# Nanobody variants against a *Leptospira* polyketide cyclase/dehydrase and lipid transport protein

Target sequence, possibly one domain of the protein: MSKTKNTKHISVTIPVAQKVAYEYLSEPKYFPEWASGLCKSISPLGNGEWSIDSPMGQLTAKFTDTNPYGILDHYVIFSPENISYNPLRIIENGEGSELIFTLFQTEGMTPEKFEEDSDWIKKDLEELKGILINKFAH

Starting nanobody (VHH): EVQLLESGGGEVQPGGSLRLSCAASGFTLSNYFMHWYRQAPGKQREWVSTITYQGAALYAESVKGRFTISRDNAKNTLYLQMSSLRAEDTAVYYCARSPNPRLSHLVWGQGTLVTVKP

A model of the two together, with the target as the first chain:
């Protein structure tokens, strides 16, 4: 039985209106632009699934449907038994937005690796912030 | 400080077998996605196999059924068991570490040459 996992919420504040940022981030065709370390290109497979070309070969991604709540959760499928859940949310922060990723310490992950992953996620979110600023904050 | 050292390459006849090893130092191998890549002369480096944190194995279609990725956590060592080798498997084989499944920022070993004689 799985118990609850240790959790970190990693976030960045972005000077781009939440609705504008959500519209960009929620479209799978833009995934290669902001998840470039994983996704070199993306194409639809049907039924809400997408083929992604990655440094580890072809993978499948599944995205949350468009919604009014800022939910950007997505899944990366390595195998039927090995699926990565990526909780990602964007909420209003004044005239801008707050982008929040939730990281879980999976079973067997050391505290050092958990901290390293958190640091990498922060770097990814800072890069994404820069992309949004360049596109939309003028 | 982080190092990956491949060994076990050599010459082999078609249909033969080799086991490649990758000794890791400076990190705990089982906490990372670990990979094998290969590069044939004049070709781009291509992905061969991955083992995940949980020990699940992924393979390129061209090697599925012939190659087996594994690890020995006590020795901090990654392996590639290659069977039914073909001329097109001739390449320099590289072991690699990635920091997480969403990043392609790989740390590479020096490589070990596998030659399958025609």
């Amino acid at each position: 039985m799985s118990k609850t996992k240790n959790t970190k919420h990693i976030s960045v504040t972005i000077p781009v209106a939440q609705k504008v940022a959500y519209e960009y981030l929620s479209e799978p065709k833009y995934f290669p632009e902001w998840a470039s370390g994983l996704c070199k290109s993306i194409s639809p497979l049907g039924n809400g699934e997408w083929s992604i070309d990655s440094p580890m070969g072809q993978l499948t991604a599944k995205f949350t449907d468009t919604n009014p709540y800022g939910i950007l959760d997505h899944y990366v499928i390595f195998s039927p038994e090995n699926i990565s859940y990526n909780p990602l949310r964007i909420i209003e922060n004044g005239e801008g937005s707050e982008l929040i990723f939730t990281l879980f310490q999976t079973e067997g992950m050391t505290p050092e690796k958990f901290e390293e992953d958190s640091d990498w996620i922060k770097k990814d979110l800072e890069e994404l912030k820069g992309i949004l600023i360049n596109k939309f904050a003028h | 400080e982080v190092q990956l050292l491949e060994s076990g390459g050599g010459e082999v006849q078609p249909g033969g077998s080799l086991r490649l090893s990758c000794a890791a130092s400076g990190f705990t191998l089982s906490n990372y996605f670990m990979h094998w890549y290969r590069q044939a002369p004049g070709k781009q480096r291509e992905w061969v196999s991955t083992i995940t944190y949980q020990g699940a194995a992924l393979y390129a279609e061209s090697v599925k059924g012939r190659f087996t990725i594994s690890r020995d956590n006590a020795k901090n060592t990654l392996y590639l068991q290659m069977s039914s080798l073909r001329a097109e498997d001739t390449a320099v084989y590289y072991c690699a570490r990635s920091p997480n499944p969403r990043l392609s920022h790989l740390v590479w070993g020096q490589g070990t040459l596998v030659t399958v004689k025609p």

The site on the target combines a helical face (K113, E116, D117, W120, D124), strand residues including F78, N82 and S84, and loops around G37, M56 and T110. Numbering is sequential along each chain and follows no antibody scheme. All structures and binding effects are computed, not measured, and may be mistaken.

Every substitution is in the nanobody. Each variant is built on and compared with the baseline, the best design up to that point.

## 1. T50Q + R97G

T50Q + R97G is predicted to bind far worse than the starting design. In the baseline, T50 in CDR2 rests against target M56, and R97 in CDR3 grazes target E116. The variant cannot be placed reliably. Glutamine may crowd the methionine, or glycine may loosen CDR3, but the effects cannot be separated.

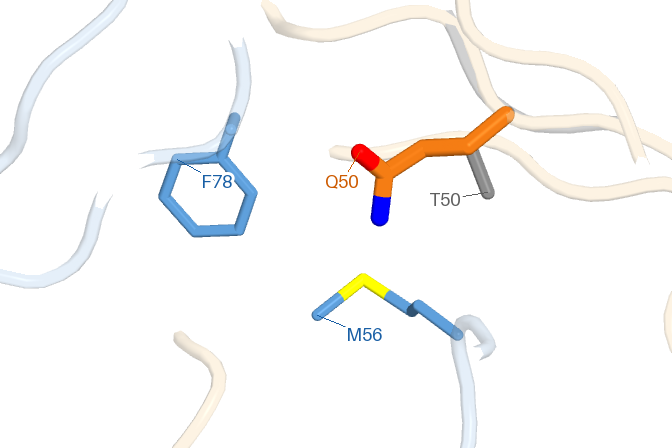
T50Q laid onto the starting pose near target M56 and F78, with the old side chain gray, the new one orange and target residues blue. Here and below, any dashes link polar atoms that lie close in one sampled model; the discussion ignores those that don't recur across predictions.

## 2. P99W

P99W leaves predicted binding about the same. P99 in CDR3 lies against target W120 and hydrogen-bonds through its backbone to target K113. Tryptophan trades that bond for one to target D117 and touches target W120 and I121, while binder Y53 reaches target K113. The gains may simply offset the loss, and proline stays.

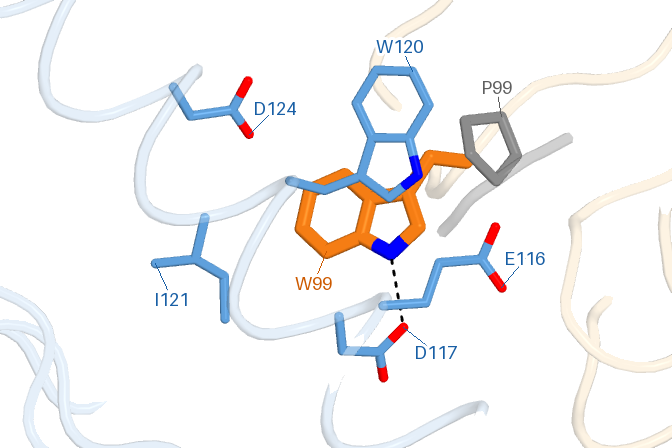
P99W beside target D117, W120 and I121.

## 3. N31T + F33L

N31T + F33L is predicted to impair binding and is dropped. In CDR1, N31 contacts target K113, and F33 sits against target M56 and F78. No dependable pose emerges for the variant. Leucine may cover this hydrophobic patch less well than an aromatic ring, although threonine could also be responsible.

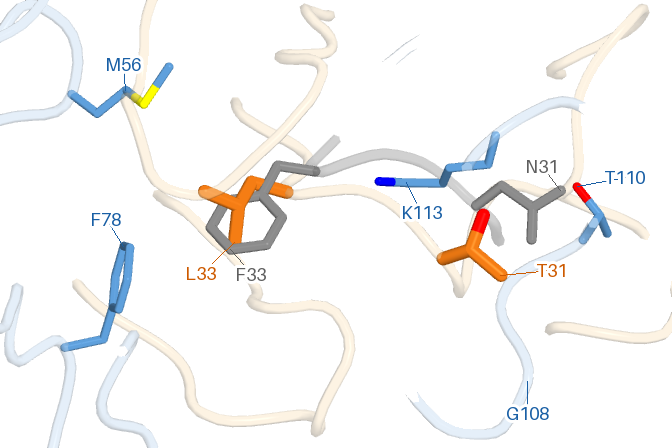
N31T + F33L with target M56, F78, T110 and K113.

## 4. N31Q

N31Q is predicted to improve binding. Whereas asparagine only leans on target K113, glutamine hydrogen-bonds to the backbone of target G108 and T110 and lies along M109, T110 and K113. Its own backbone also bonds to that lysine. The extra methylene probably brings the amide within reach of the loop. N31Q enters the baseline.

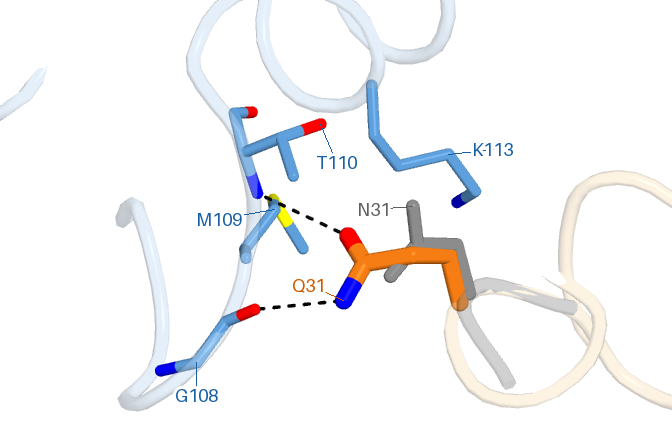
N31Q beside target G108, M109, T110 and K113.

## 5. Q31D + H105V

Q31D + H105V is predicted to destabilize the complex severely. In the baseline, Q31 bonds to the target loop around T110, and H105 in CDR3 touches target W120. Aspartate is shorter and cannot donate hydrogen bonds as an amide does, which may matter. Without a trustworthy pose, however, neither substitution can be singled out.

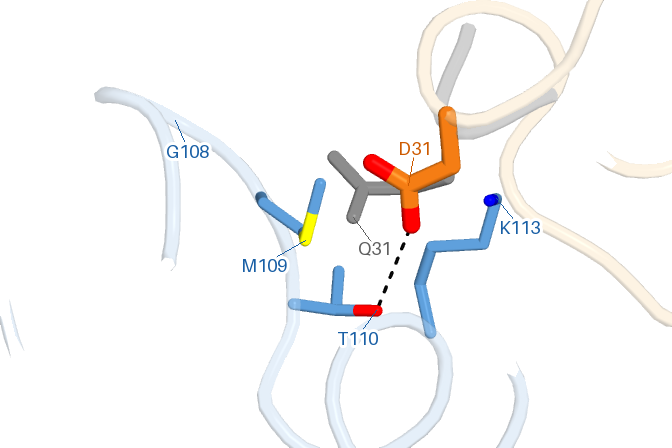
Q31D near target G108, M109, T110 and K113.

## 6. H35I + H105Y

H35I + H105Y makes little difference to predicted binding and is not kept. Isoleucine preserves the contact of CDR1 position 35 with target M56, but tyrosine loses the hold of H105 on target W120.

Elsewhere, binder Y37 and T50 gain hydrogen bonds to the backbone of target P55 and M56, respectively, and binder R102 bonds to target H74. Binder W47 and L103 leave target P55, and the Q31 backbone releases target K113. These shifts appear to cancel.

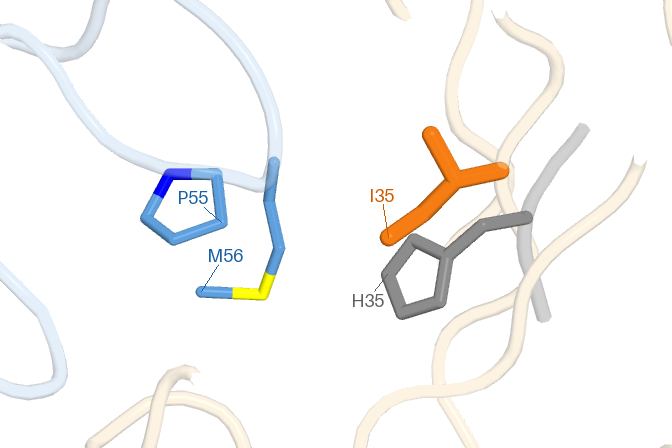
H35I next to target P55 and M56.

## 7. R102N

R102N is predicted to bind about as well as the baseline. R102 in CDR3 forms a salt bridge with target D124, whereas asparagine only brushes target G37 and D124. The bridge seems to add little, perhaps because desolvating and ordering arginine costs as much as the pairing returns. The baseline is unchanged.

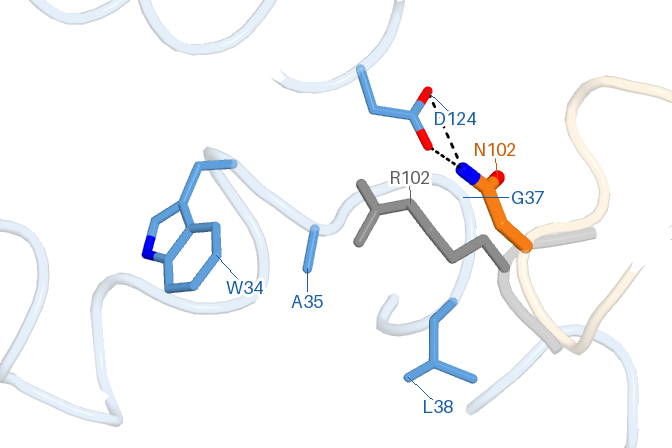
R102N near target G37, L38 and D124.

## 8. Y32F + T50I

Y32F + T50I is predicted to impair binding sharply. Y32 in CDR1 lies against target K113 and E116 and hydrogen-bonds to the glutamate, while T50 meets target M56. Both substitutions remove a hydroxyl, and either loss could be costly. The variant's placement is too uncertain to show new contacts.

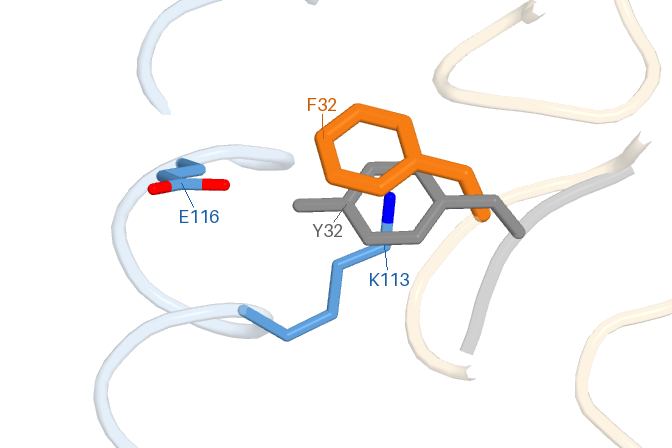
Y32F beside target K113 and E116.

## 9. P101E + S104D

P101E + S104D is predicted to stabilize the complex. In CDR3, E101 keeps proline's contact with target F78, reaches target L38 and hydrogen-bonds to target S84. S104 has no persistent partner, and D104 only skims target G37.

Binder T52 gains contact with target F78, and binder L58 with target M56 and L59. Meanwhile, binder Q31 loses its bond to target G108, and binder H35 and W47 part from target M56 and G57, respectively. The bond to S84 is a plausible source of the gain, but neither substitution is tested alone. Both join the baseline.

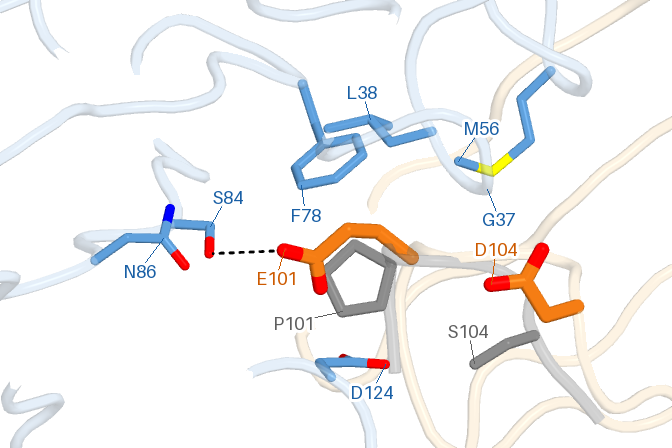
P101E + S104D with target G37, L38, F78 and S84.

## 10. T50V

T50V is predicted to bind far worse. Valine touches target M56 just as threonine does. Binder H35 regains that methionine, while binder L58 loses target M56 and L59. These shifts do not clearly explain so large an effect. Since the side chains are nearly the same size, the threonine hydroxyl probably matters, perhaps through a bond to the target backbone like that in variant 6.

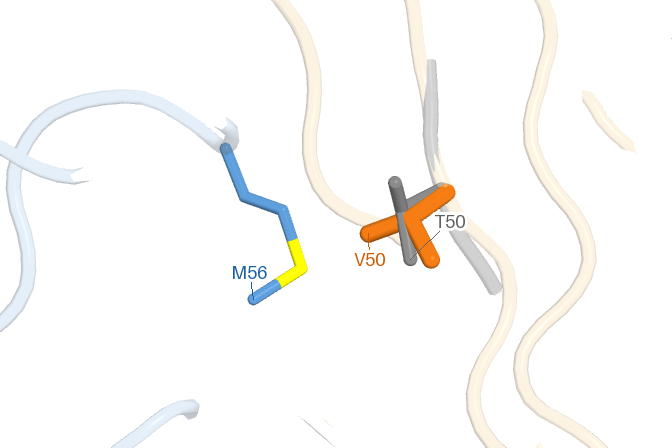
T50V against target M56.

## 11. R102S + L103E

R102S + L103E is predicted to destabilize the complex. Serine gives up the salt bridge to target D124 and only grazes target G37 and L38. E103 keeps leucine's backbone bond to target G37 and its contact with P55, and pairs with target K40, but no longer covers target M56. Binder Q31 regains target G108, while binder L58 loses target L59. The new charge pair may be poor compensation for lost hydrophobic contact, though serine may share the blame.

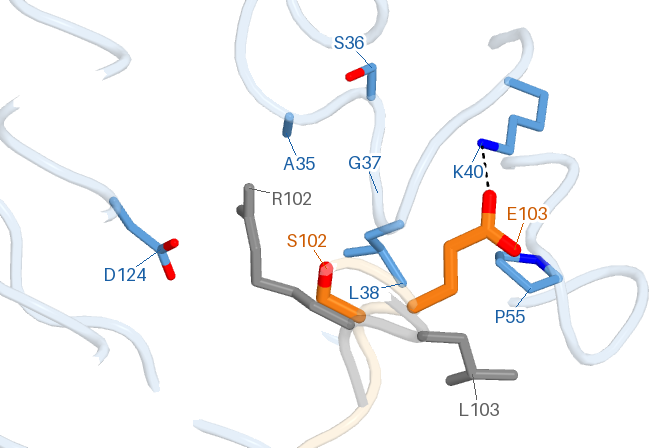
R102S + L103E among target G37, L38, K40, P55 and D124.

## 12. P99A + R102N

P99A + R102N is predicted to bind better. Like proline, A99 touches target W120 and bonds through its backbone to target K113. N102 stays against target G37 but lacks arginine's bridge to target D124. No new contact accounts for the gain. R102N alone is neutral on an earlier baseline, so alanine may let CDR3 settle more comfortably, or the pair may act together with E101 and D104. Both substitutions are carried forward.

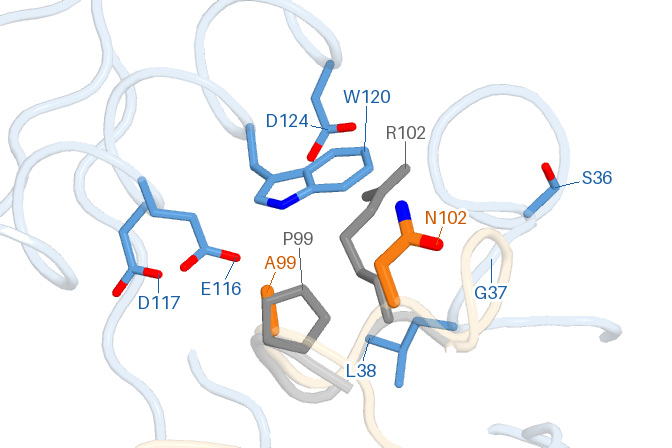
P99A + R102N with target G37, W120 and D124.

## 13. Y32L + A99V

Y32L + A99V is predicted to impair binding greatly. Leucine loses tyrosine's packing and hydrogen bond with target E116 and scarcely reaches target K113. Valine retains alanine's contacts and adds target E116, while binder Y53 meets target K113. Losing tyrosine is the likelier cause, but a branched residue at position 99 could also strain the loop.

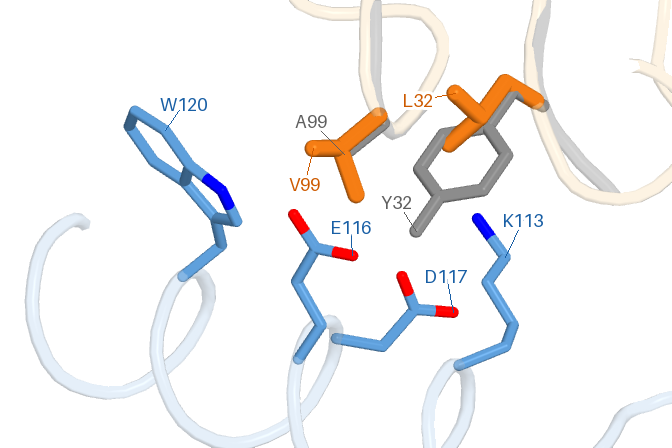
Y32L + A99V facing target K113, E116, D117 and W120.

## 14. L58W + N102Y

L58W + N102Y is predicted to destabilize the complex strongly. L58 in CDR2 spans target M56, L59 and F78, of which tryptophan keeps only F78. Y102 leaves target G37 for L38 and a hydrogen bond to target H74.

Binder F33 separates from target M56 and F78, binder T52 also loses F78, and binder D104 comes close to the like-charged target D124. The added bulk of one or both rings may lift the nanobody off the hydrophobic patch.

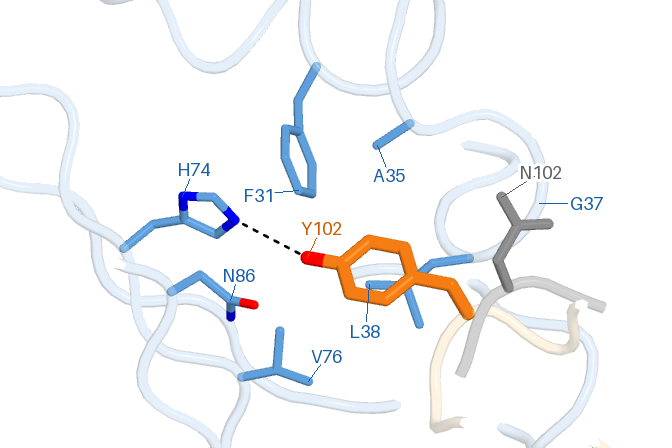
N102Y near target G37, L38 and H74.

## 15. Q31E + L103V

Q31E + L103V is predicted to bind worse. Glutamate preserves glutamine's contacts with target T110 and K113 and adds a bond to the T110 backbone. Valine keeps the backbone bond to target G37 and still touches P55, but falls short of target M56. As in variant 11, losing this methionine contact may be the cost, although a penalty for the charge at position 31 cannot be excluded.

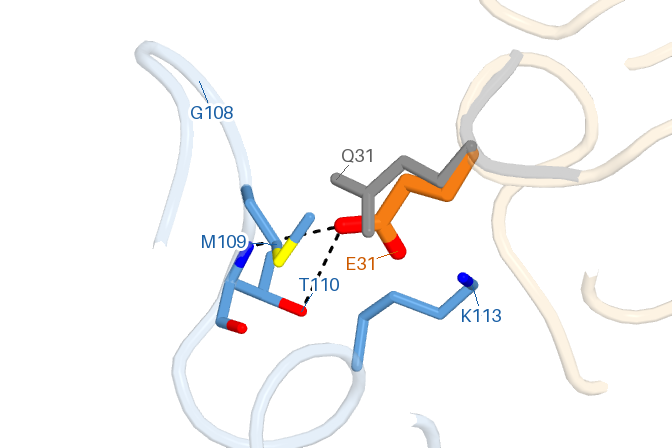
Q31E beside target G108, M109, T110 and K113.

## 16. Y32R + N100S

Y32R + N100S is predicted to impair binding severely. In place of tyrosine's hydrogen bond to target E116, arginine forms salt bridges with target E116 and D117, but it also brings positive charge near target K113. Binder A99 loses its backbone bond to that lysine, while binder Y53 gains contact with it and binder Q54 bonds to target N82. Neither residue at position 100 engages the target consistently. Repulsion and loss of the ring may outweigh the new bridges, though serine could also alter CDR3.

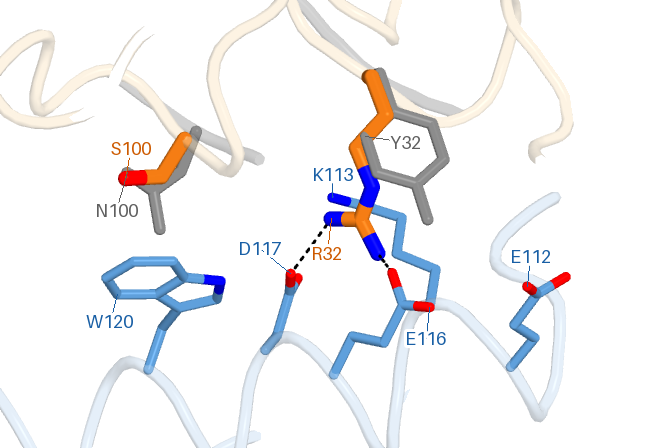
Y32R + N100S with target K113, E116, D117 and W120.

## The final design and what the target favors

Variant 12 is the best overall. It carries N31Q + P99A + P101E + R102N + S104D, has a confidently modelled interface, and is predicted to bind far better than the starting design.

Final sequence: EVQLLESGGGEVQPGGSLRLSCAASGFTLSQYFMHWYRQAPGKQREWVSTITYQGAALYAESVKGRFTISRDNAKNTLYLQMSSLRAEDTAVYYCARSANENLDHLVWGQGTLVTVKP

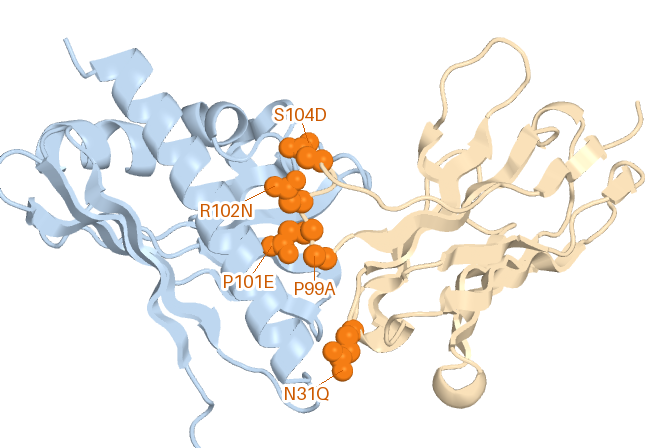
The final complex, with the target pale blue, the nanobody pale orange and side chains that differ from the start as orange spheres.

The predictions favor close hydrophobic cover of target P55, M56 and F78, supplied by binder F33, W47, L58 and L103. Beside them, position 50 favors a small, hydroxyl-bearing threonine, even over valine.

Along the target helix and the neighboring loop, they favor a long neutral amide at binder position 31 and tyrosine at 32, whose ring and hydroxyl meet target K113 and E116. In CDR3, the preferred combination has alanine at 99 against target W120, glutamate at 101 bonding to target S84, asparagine at 102 and aspartate at 104. A salt bridge to target D124 appears dispensable.

The predictions argue against replacing binder Y32 or T50, shortening or charging L103, and putting large rings at both 58 and 102, although only the T50 warning rests on an isolated substitution. Variants that gain salt bridges while giving up existing packing are predicted to bind worse.